# An antibody against a DUF2188 domain, change by change

How does an antibody grip a surface crowded with charge? This site on a DUF2188 domain-containing protein from Comamonadaceae mixes acidic loops with basic and nonpolar side chains. Charged groups are comfortable in water, so a binder that covers them must offer salt bridges or hydrogen bonds in exchange.

Target sequence: MITKPSWTQETLEQTPWAKEFKKEAPVSYATAIRYALEDRLEVIIEHTTETGEPQWVVRVLDDPSFWMDAVPTKAAAVQLSREMGWKIV

Starting antibody Fv: VH: QVQLQQSGPRLVRPSQTLSLTCAISGDSSSSSRILWSWIRQSPSRGLEWLGRTLWDDGSSNKYAVSVESRITVNPDTSRNQFTLQLNSVTPEDTALYYCARGEVSTETRKYFEYWGQGTLVTVSS VL: QSALTQPASVSGSPGQSITISCTGTSSDVGGSDSVHWYQQHPDKAPKVLLYEVSKRPSGVSSRFSGSKSGNTASLTISGLQAEDQADYHCQSFSPRAGRVFGGGTKLTVL

Predicted complex (target, then binder):
Amino acid sequence: MITKPSWTQETLEQTPWAKEFKKEAPVSYATAIRYALEDRLEVIIEHTTETGEPQWVVRVLDDPSFWMDAVPTKAAAVQLSREMGWKIV
Amino acid sequence: QVQLQQSGPRLVRPSQTLSLTCAISGDSSSSSRILWSWIRQSPSRGLEWLGRTLWDDGSSNKYAVSVESRITVNPDTSRNQFTLQLNSVTPEDTALYYCARGEVSTETRKYFEYWGQGTLVTVSS
Amino acid sequence: QSALTQPASVSGSPGQSITISCTGTSSDVGGSDSVHWYQQHPDKAPKVLLYEVSKRPSGVSSRFSGSKSGNTASLTISGLQAEDQADYHCQSFSPRAGRVFGGGTKLTVL
């Protein structure tokens, strides 16, 4: 069984992901933190062109319009999810 | 076309376990991105999502906080059905119970598209 | 109590426009574009009307439109018809609570 990171809000907010999210999407930041604090956040990784550029998005399974991140490659999306402890579905 | 047919008792005594079954028929996807859910409706609380399964061994189940200590949703792929068990019921659990299917994909709509017919369950002595 | 606040009832006459509000918080309605609306006629299961705030499934009349501002989503029905008399439910998502619904709004067509 894969061990997930044990986040507190303080430790989570110090991650590079959280710092970048807060900078780029301050209105949604509180929601992103609440999702990332879930014990078993489940995500899906999908390719999209919705932004006008090909990107790979990490979507919350139960709230798929919410993007935890959008990155240039699938490998980067997978790596981020593993580092943050999100279960890829 | 997907059809959801519910079954189970309509009267349950306080402290007992409420058990309902939702049978799935018709043209269905076996994608792991389909959420099979239970939702209930009462006059005082309206619609209330209870939990869902991803049609796996139950390792990805998620439940509403209000019931998470008492609820289990079990997929049964061999019988093409899934079940709700709600333990230790009280009269506050009296409601019309629905099973529902939602799909989670950017190319398909992500709402509860298919609903069972509803089962009114009364919890009373 | 329901997680999202809707007016208990709304009424209008045929041909009028009405709006039903759905108010949540920054962690659900305000933080998510996954706001859905369902129409429910008596003794029937709910049926999706709008998804992702303003999108209409195939077969849903353009008389139904949706919007969101801050923590409030709105359903607008223009050209009210007798068949629009029903209950209307909003749904959003919340990180801890999962999928959350409003308390429902009974629309009466006078």
């Amino acid at each position: 069984m894969i061990t997930k990171p044990s986040w507190t809000q303080e430790t989570l907010e110090q991650t590079p992901w959280a710092k970048e999210f807060k900078k780029e999407a301050p209105v949604s930041y509180a929601t992103a933190i609440r999702y990332a604090l879930e014990d078993r956040l489940e995500v899906i990784i999908e390719h999209t062109t919705e932004t006008g550029e090909p990107q790979w998005v990490v979507r919350v399974l139960d709230d798929p319009s919410f993007w935890m991140d959008a990155v240039p490659t699938k490998a980067a999306a997978v790596q981020l999810s593993r580092e943050m402890g999100w279960k890829i579905v | 076309q997907v059809q959801l047919q519910q079954s189970g008792p309509r009267l349950v005594r306080p402290s007992q376990t409420l058990s309902l079954t939702c049978a799935i028929s018709g043209d269905s996807s076996s994608s792991s991105r389909i959420l099979w859910s239970w939702i209930r409706q009462s006059p005082s609380r309206g619609l209330e999502w209870l939990g869902r399964t991803l049609w796996d061994d139950g390792s990805s189940n998620k439940y509403a906080v209000s019931v998470e200590s008492r609820i289990t949703v079990n997929p049964d792929t061999s019988r093409n059905q899934f079940t709700l068990q709600l333990n230790s019921v009280t009269p506050e659990d009296t409601a019309l119970y629905y099973c529902a299917r939602g799909e989670v994909s950017t190319e398909t709509r992500k709402y509860f598209e298919y609903w069972g017919q509803g089962t009114l369950v009364t919890v009373s002595s | 109590q329901s997680a999202l606040t809707q007016p208990a009832s709304v009424s209008g006459s045929p041909g009028q426009s009405i709006t039903i509000s759905c108010t949540g918080t920054s962690s659900d309605v305000g933080g998510s574009d996954s706001v859905h609306w369902y129409q429910q006629h008596p003794d029937k299961a709910p049926k999706v009307l709008l998804y992702e705030v303003s999108k209409r499934p195939s077969g849903v009349s353009s008389r139904f439109s949706g919007s969101k501002s801050g923590n409030t989503a709105s359903l607008t029905i223009s050209g009210l018809q007798a068949e629009d008399q029903a209950d209307y439910h909003c749904q959003s998502f919340s990180p801890r609570a999962g999928r959350v619904f409003g308390g429902g709004t009974k629309l009466t067509v006078l």

Residues are numbered sequentially along each chain. Nothing here is measured in a lab: the structures are predicted, and each effect is judged by how a model rates the interface. Each variant is compared with the parent sequence, the best design so far.

## 1. Heavy-chain L35N

Heavy-chain Leu35, in CDR-H1, has no assignable contacts, because the starting antibody cannot be placed reliably on the target. With asparagine, predicted binding is weaker, so leucine stays. The variant's placement is also uncertain, leaving no structural explanation.

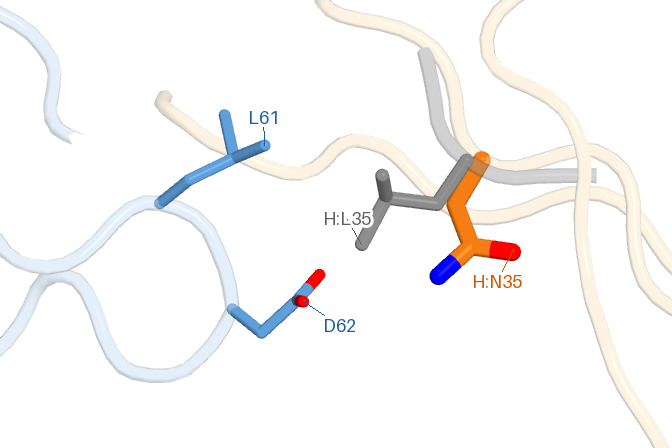
Heavy-chain L35N near target Leu61 and Asp62, with the old side chain gray, the new one orange and target residues blue. In every panel, a dashed line is a polar contact in that particular model; the discussion ignores those that don't recur across predictions.

## 2. Light-chain S32N

Light-chain Ser32, in CDR-L1 and likewise without known partners, becomes the larger asparagine. Predicted binding weakens, and serine is retained. Again, no dependable arrangement emerges to show why.

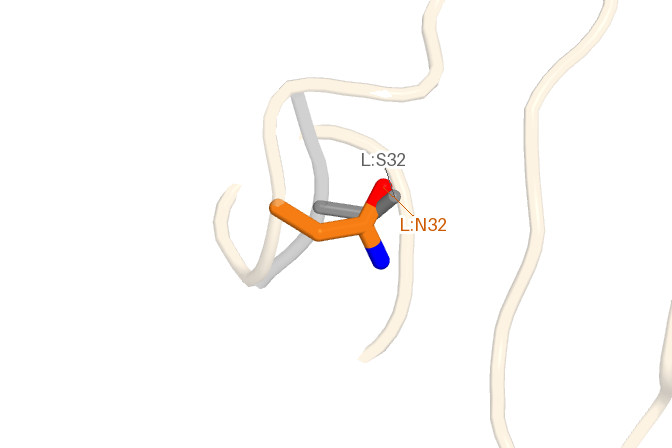
Light-chain S32N, with the old binder laid onto the new pose and no target residue close enough to draw.

## 3. Light-chain F93Y

This change adds a hydroxyl to light-chain Phe93 in CDR-L3, whose contacts are undefined. Predicted binding is stronger, and the variant becomes the parent sequence. The antibody now has a defined placement, with its Tyr93 against target Tyr35, Asp62 and Asp63. A ring with a polar tip plausibly suits this aromatic and acidic patch.

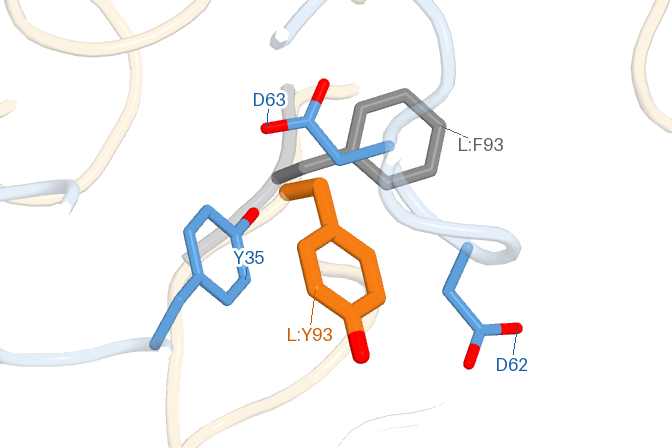
Light-chain F93Y beside target Tyr35, Asp62 and Asp63.

## 4. Heavy-chain R52K

Heavy-chain Arg52, in CDR-H2, forms salt bridges with target Glu42 and Asp62. Lysine makes predicted binding much weaker, so arginine stays. The antibody's placement becomes uncertain even though the charge is preserved. Arginine's broad guanidinium group can probably span these carboxylates in a way that lysine's amine cannot.

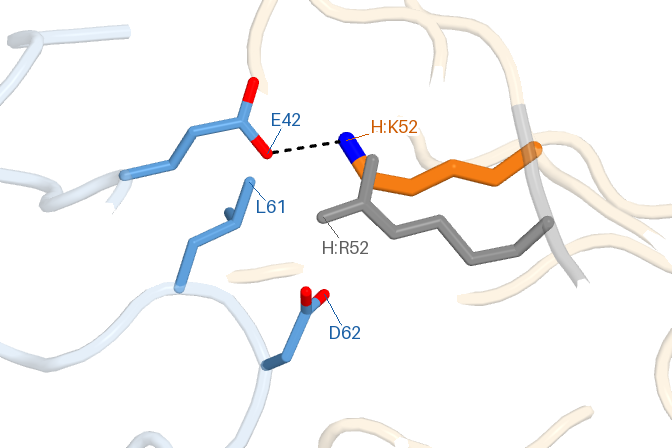
Heavy-chain R52K with target Glu42, Leu61 and Asp62.

## 5. Heavy-chain D56Y / light-chain S94D

Neither heavy-chain Asp56 (CDR-H2) nor light-chain Ser94 (CDR-L3) touches the target consistently. With tyrosine and aspartate respectively, predicted binding is stronger, and both changes carry forward. The new residues make no lasting contact either, while heavy-chain Lys62 loses a salt bridge to target Glu38. The contacts do not explain the gain.

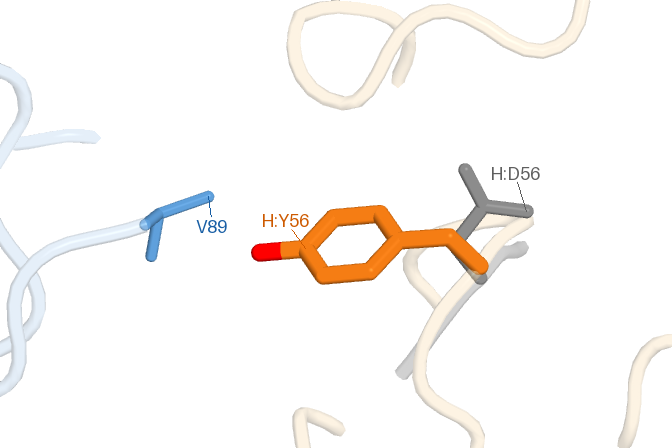
Heavy-chain D56Y with target Val89.

## 6. Light-chain S34V/Y93H

Light-chain Ser34 (CDR-L1) hydrogen-bonds to target Asp63 and Ser65, while light-chain Tyr93 rests on target Tyr35, Asp62 and Asp63. Changing both gives much weaker predicted binding, and the parent sequence stands.

Histidine keeps tyrosine's partners and adds a hydrogen bond to target Tyr35, and the heavy chain gains contacts too. Valine, however, lies against target Asp63 without hydrogen bonding. Covering a carboxylate with a nonpolar group may be costly, though histidine could also contribute.

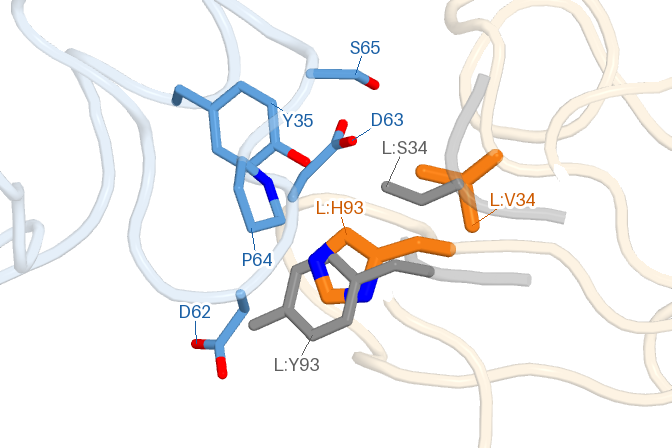
Light-chain S34V/Y93H with target Tyr35 and Asp62 through Ser65.

## 7. Light-chain S32G/P95F

Light-chain Ser32 hydrogen-bonds to target Asp63, and light-chain Pro95 (CDR-L3) sits against target Arg34 and Tyr35. The variant's predicted binding is far weaker, and it is dropped. No reliable complex emerges. Glycine removes a hydroxyl, while phenylalanine adds bulk and releases proline's backbone constraint; either could unsettle the fit.

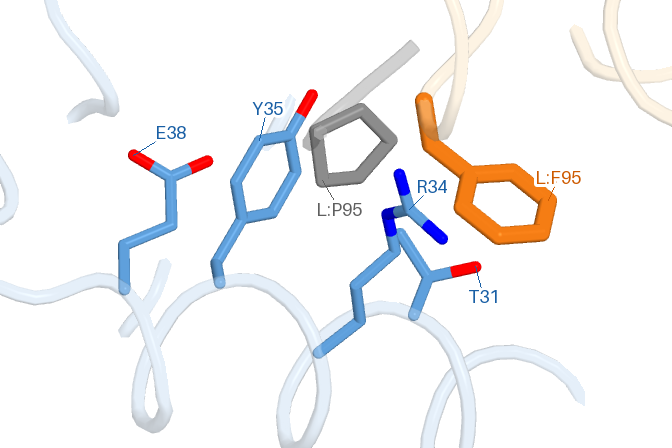
Light-chain P95F near target Thr31, Arg34, Tyr35 and Glu38.

## 8. Heavy-chain L35F/S60G

Heavy-chain Leu35 now contacts target Leu61, and heavy-chain Ser60 (CDR-H2) hydrogen-bonds to target Glu42 and Lys87. Replacing them weakens predicted binding greatly, so both stay. Phenylalanine finds no steady partner, and glycine only grazes Glu42. The lost packing and hydrogen bonds probably outweigh a new salt bridge from heavy-chain Lys62 to target Asp62.

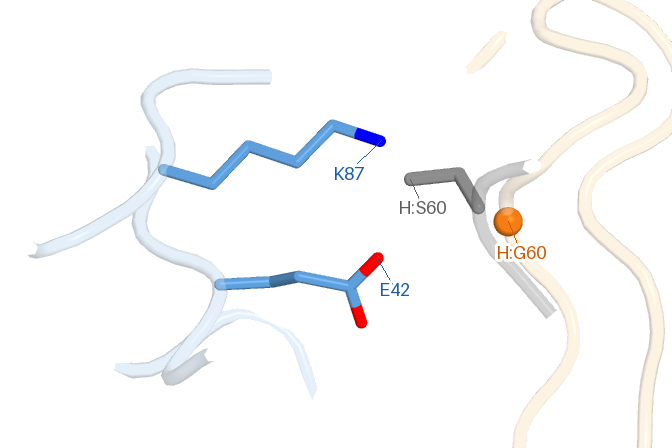
Heavy-chain S60G beside target Glu42 and Lys87.

## 9. Light-chain Y93E/P95F

Light-chain Tyr93 and Pro95 share target Tyr35, with the tyrosine also meeting Asp62 and Asp63, and the proline Arg34. Predicted binding becomes much weaker, and neither change is kept. The variant has no trustworthy placement. Glutamate may be repelled by the target's aspartates, but P95F also appears in variant 7, so charge cannot take all the blame with certainty.

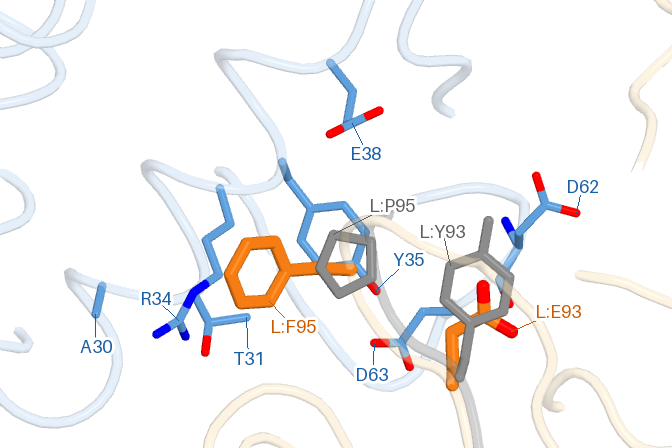
Light-chain Y93E/P95F laid onto the earlier design's pose, near target Arg34, Tyr35, Asp62 and Asp63.

## 10. Heavy-chain R33L/E103D

Heavy-chain Arg33 (CDR-H1) lies against target Ile44 and Glu46, forming a salt bridge with the latter; heavy-chain Glu103 (CDR-H3) has no regular partner. Together, the changes strengthen predicted binding and enter the parent sequence.

Leucine keeps only the Ile44 contact, and aspartate remains unengaged. An exposed salt bridge often yields little once lost hydration is paid for, so leucine may suit this spot better. An indirect effect of E103D remains possible.

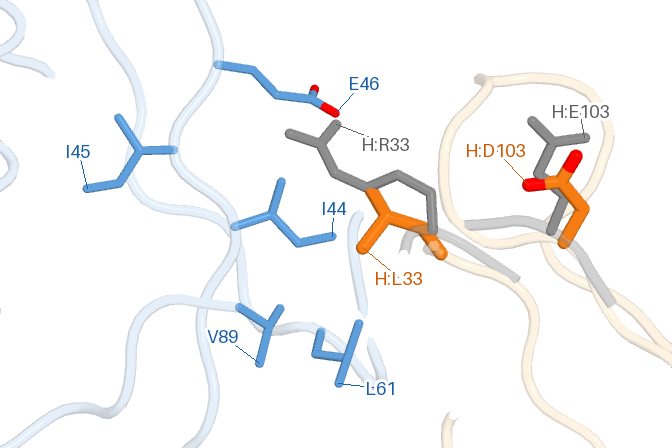
Heavy-chain R33L/E103D with target Ile44, Glu46 and Leu61.

## 11. Light-chain G31Y/D33Y

In CDR-L1, light-chain Gly31 makes a backbone hydrogen bond to target Thr31, and light-chain Asp33 brushes target Ser65. With tyrosines at both, predicted binding is much weaker, and the variant is discarded.

Light-chain Tyr31 leans on target Thr31 and Phe66 without that bond. Light-chain Tyr33 and Ser34 gain backbone hydrogen bonds to target Ser65, but light-chain Ser27 leaves target Arg34. The added bulk may shift the whole loop.

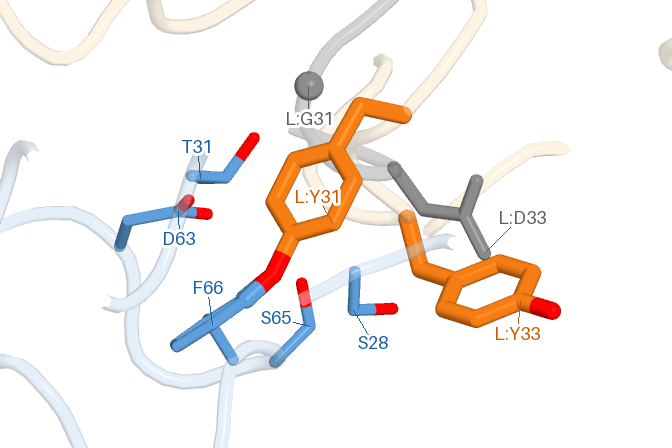
Light-chain G31Y/D33Y near target Thr31, Ser65 and Phe66.

## 12. Light-chain P95E

Light-chain Pro95, against target Arg34 and Tyr35, becomes glutamate. Predicted binding is weaker, so proline remains. Glutamate retains those partners but also presses close to negatively charged target Glu38. Repulsion, lost backbone rigidity or both may outweigh new polar contacts elsewhere, including a salt bridge from heavy-chain Lys62 to that same Glu38.

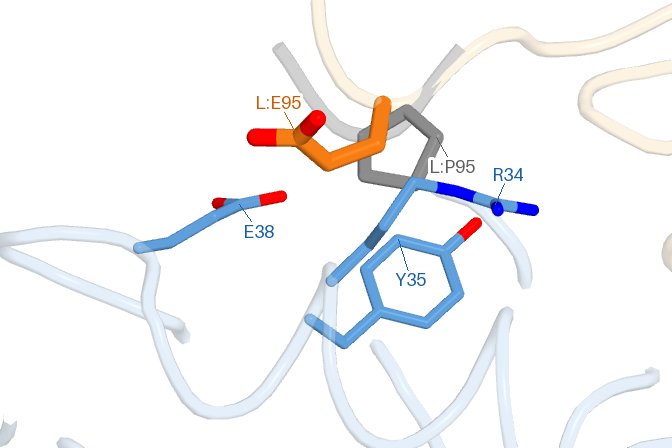
Light-chain P95E beside target Arg34, Tyr35 and Glu38.

## 13. Light-chain G31Q/E52T

Light-chain Gly31 has its backbone hydrogen bond to target Thr31, while light-chain Glu52 (CDR-L2) skims target Ser65. Much weaker predicted binding follows these changes, and neither is adopted.

Glutamine touches target Thr31 without the bond, threonine has no consistent contact, and light-chain Ser26 and Ser27 lose contacts with target Arg34. The resemblance to variant 11 suggests that CDR-L1 needs glycine's small size or backbone freedom, although neither variant isolates it.

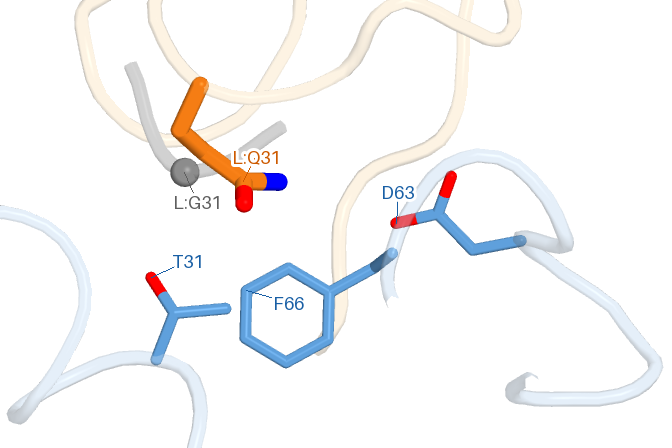
Light-chain G31Q with target Thr31, Asp63 and Phe66.

## 14. Heavy-chain R52D / light-chain S32Y

Heavy-chain Arg52 bridges target Glu42 and Asp62, and light-chain Ser32 hydrogen-bonds to target Asp63. This pair of changes makes predicted binding far weaker, leaving the parent sequence in place. The complex is too uncertain to assign contacts. Aspartate would put negative charge between carboxylates, and tyrosine may not fit where serine does.

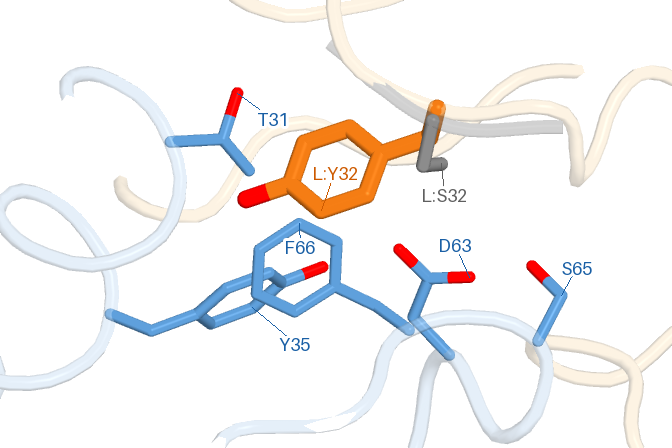
Light-chain S32Y laid onto the earlier design's pose, near target Tyr35, Asp63 and Phe66.

## 15. Light-chain S34E/E52D

Light-chain Ser34 hydrogen-bonds to target Asp63 and Ser65, and light-chain Glu52 just reaches the latter. Predicted binding weakens, and both changes are dropped. The shorter aspartate loses its marginal contact, while the new glutamate lies against target Asp63 without serine's hydrogen bonds. Trading those bonds for repulsion is the likelier cause.

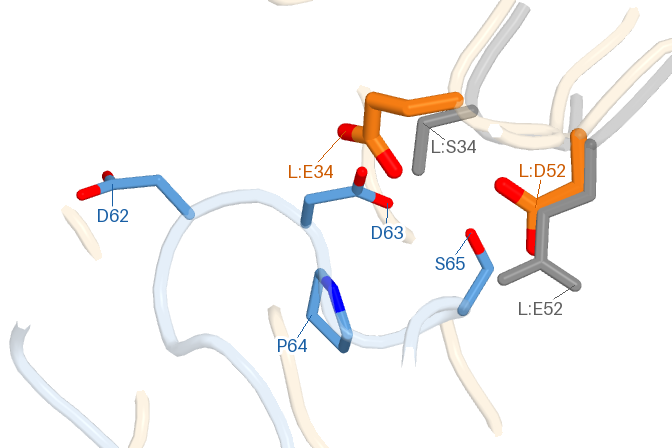
Light-chain S34E/E52D along target Asp62 through Ser65.

## 16. Light-chain Y93E/R96K

Light-chain Tyr93 covers target Tyr35, Asp62 and Asp63, and light-chain Arg96 (CDR-L3) rests against target Glu38. Predicted binding is weaker with the replacements, so neither carries forward. Glutamate retains only Asp63, and lysine hardly reaches Glu38. Reduced packing at either position could explain the result.

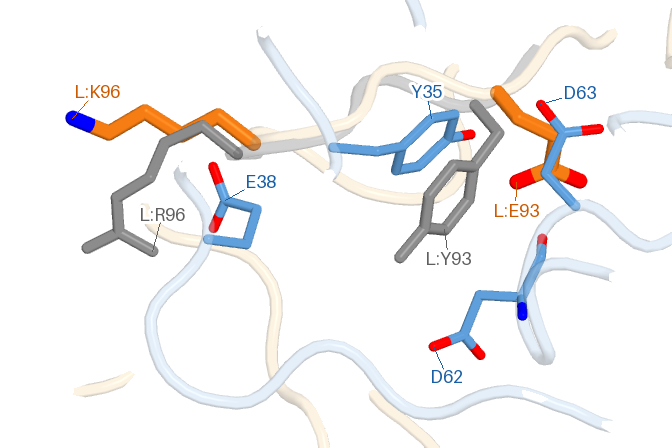
Light-chain Y93E/R96K with target Tyr35, Glu38, Asp62 and Asp63.

## What this target wants from a binder

The best design is variant 10, carrying heavy-chain R33L/D56Y/E103D and light-chain F93Y/S94D. Its predicted binding is much stronger than the starting antibody's, and its interface is modelled with confidence.

Final sequence: VH: QVQLQQSGPRLVRPSQTLSLTCAISGDSSSSSLILWSWIRQSPSRGLEWLGRTLWYDGSSNKYAVSVESRITVNPDTSRNQFTLQLNSVTPEDTALYYCARGDVSTETRKYFEYWGQGTLVTVSS VL: QSALTQPASVSGSPGQSITISCTGTSSDVGGSDSVHWYQQHPDKAPKVLLYEVSKRPSGVSSRFSGSKSGNTASLTISGLQAEDQADYHCQSYDPRAGRVFGGGTKLTVL

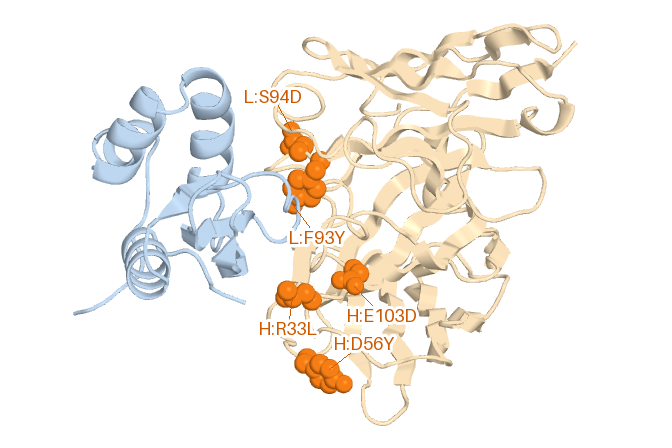
The final complex, with the target pale blue, the binder pale orange and side chains that differ from the start as orange spheres.

The predictions favor well-fitted polar partners for the target's acidic loops. Heavy-chain Arg52 spans target Glu42 and Asp62, where lysine is no substitute, and light-chain Arg99 also pairs with Asp62. The small hydroxyl side chains of light-chain Ser32 and Ser34 hydrogen-bond to target Asp63, while light-chain position 93 does better with tyrosine than phenylalanine.

Along the target's helix, the predictions favor keeping light-chain Gly31 and Pro95. Aliphatic side chains appear to suit the nonpolar spots: heavy-chain Leu33 meets target Ile44, and the unvaried heavy-chain Leu54 and Val104 meet target Val89 and Pro64 respectively. Heavy-chain Leu35 and Ser60 also seem worth keeping, and heavy-chain Asp57 and Ser59 supply polar partners for target Lys87.

The predictions disfavor acidic side chains facing target Glu38, Asp62 or Asp63, extra bulk in CDR-L1, and the loss of hydrogen-bonding serines, though much of this evidence comes from paired changes. New contacts elsewhere often fail to make up for disturbing these positions.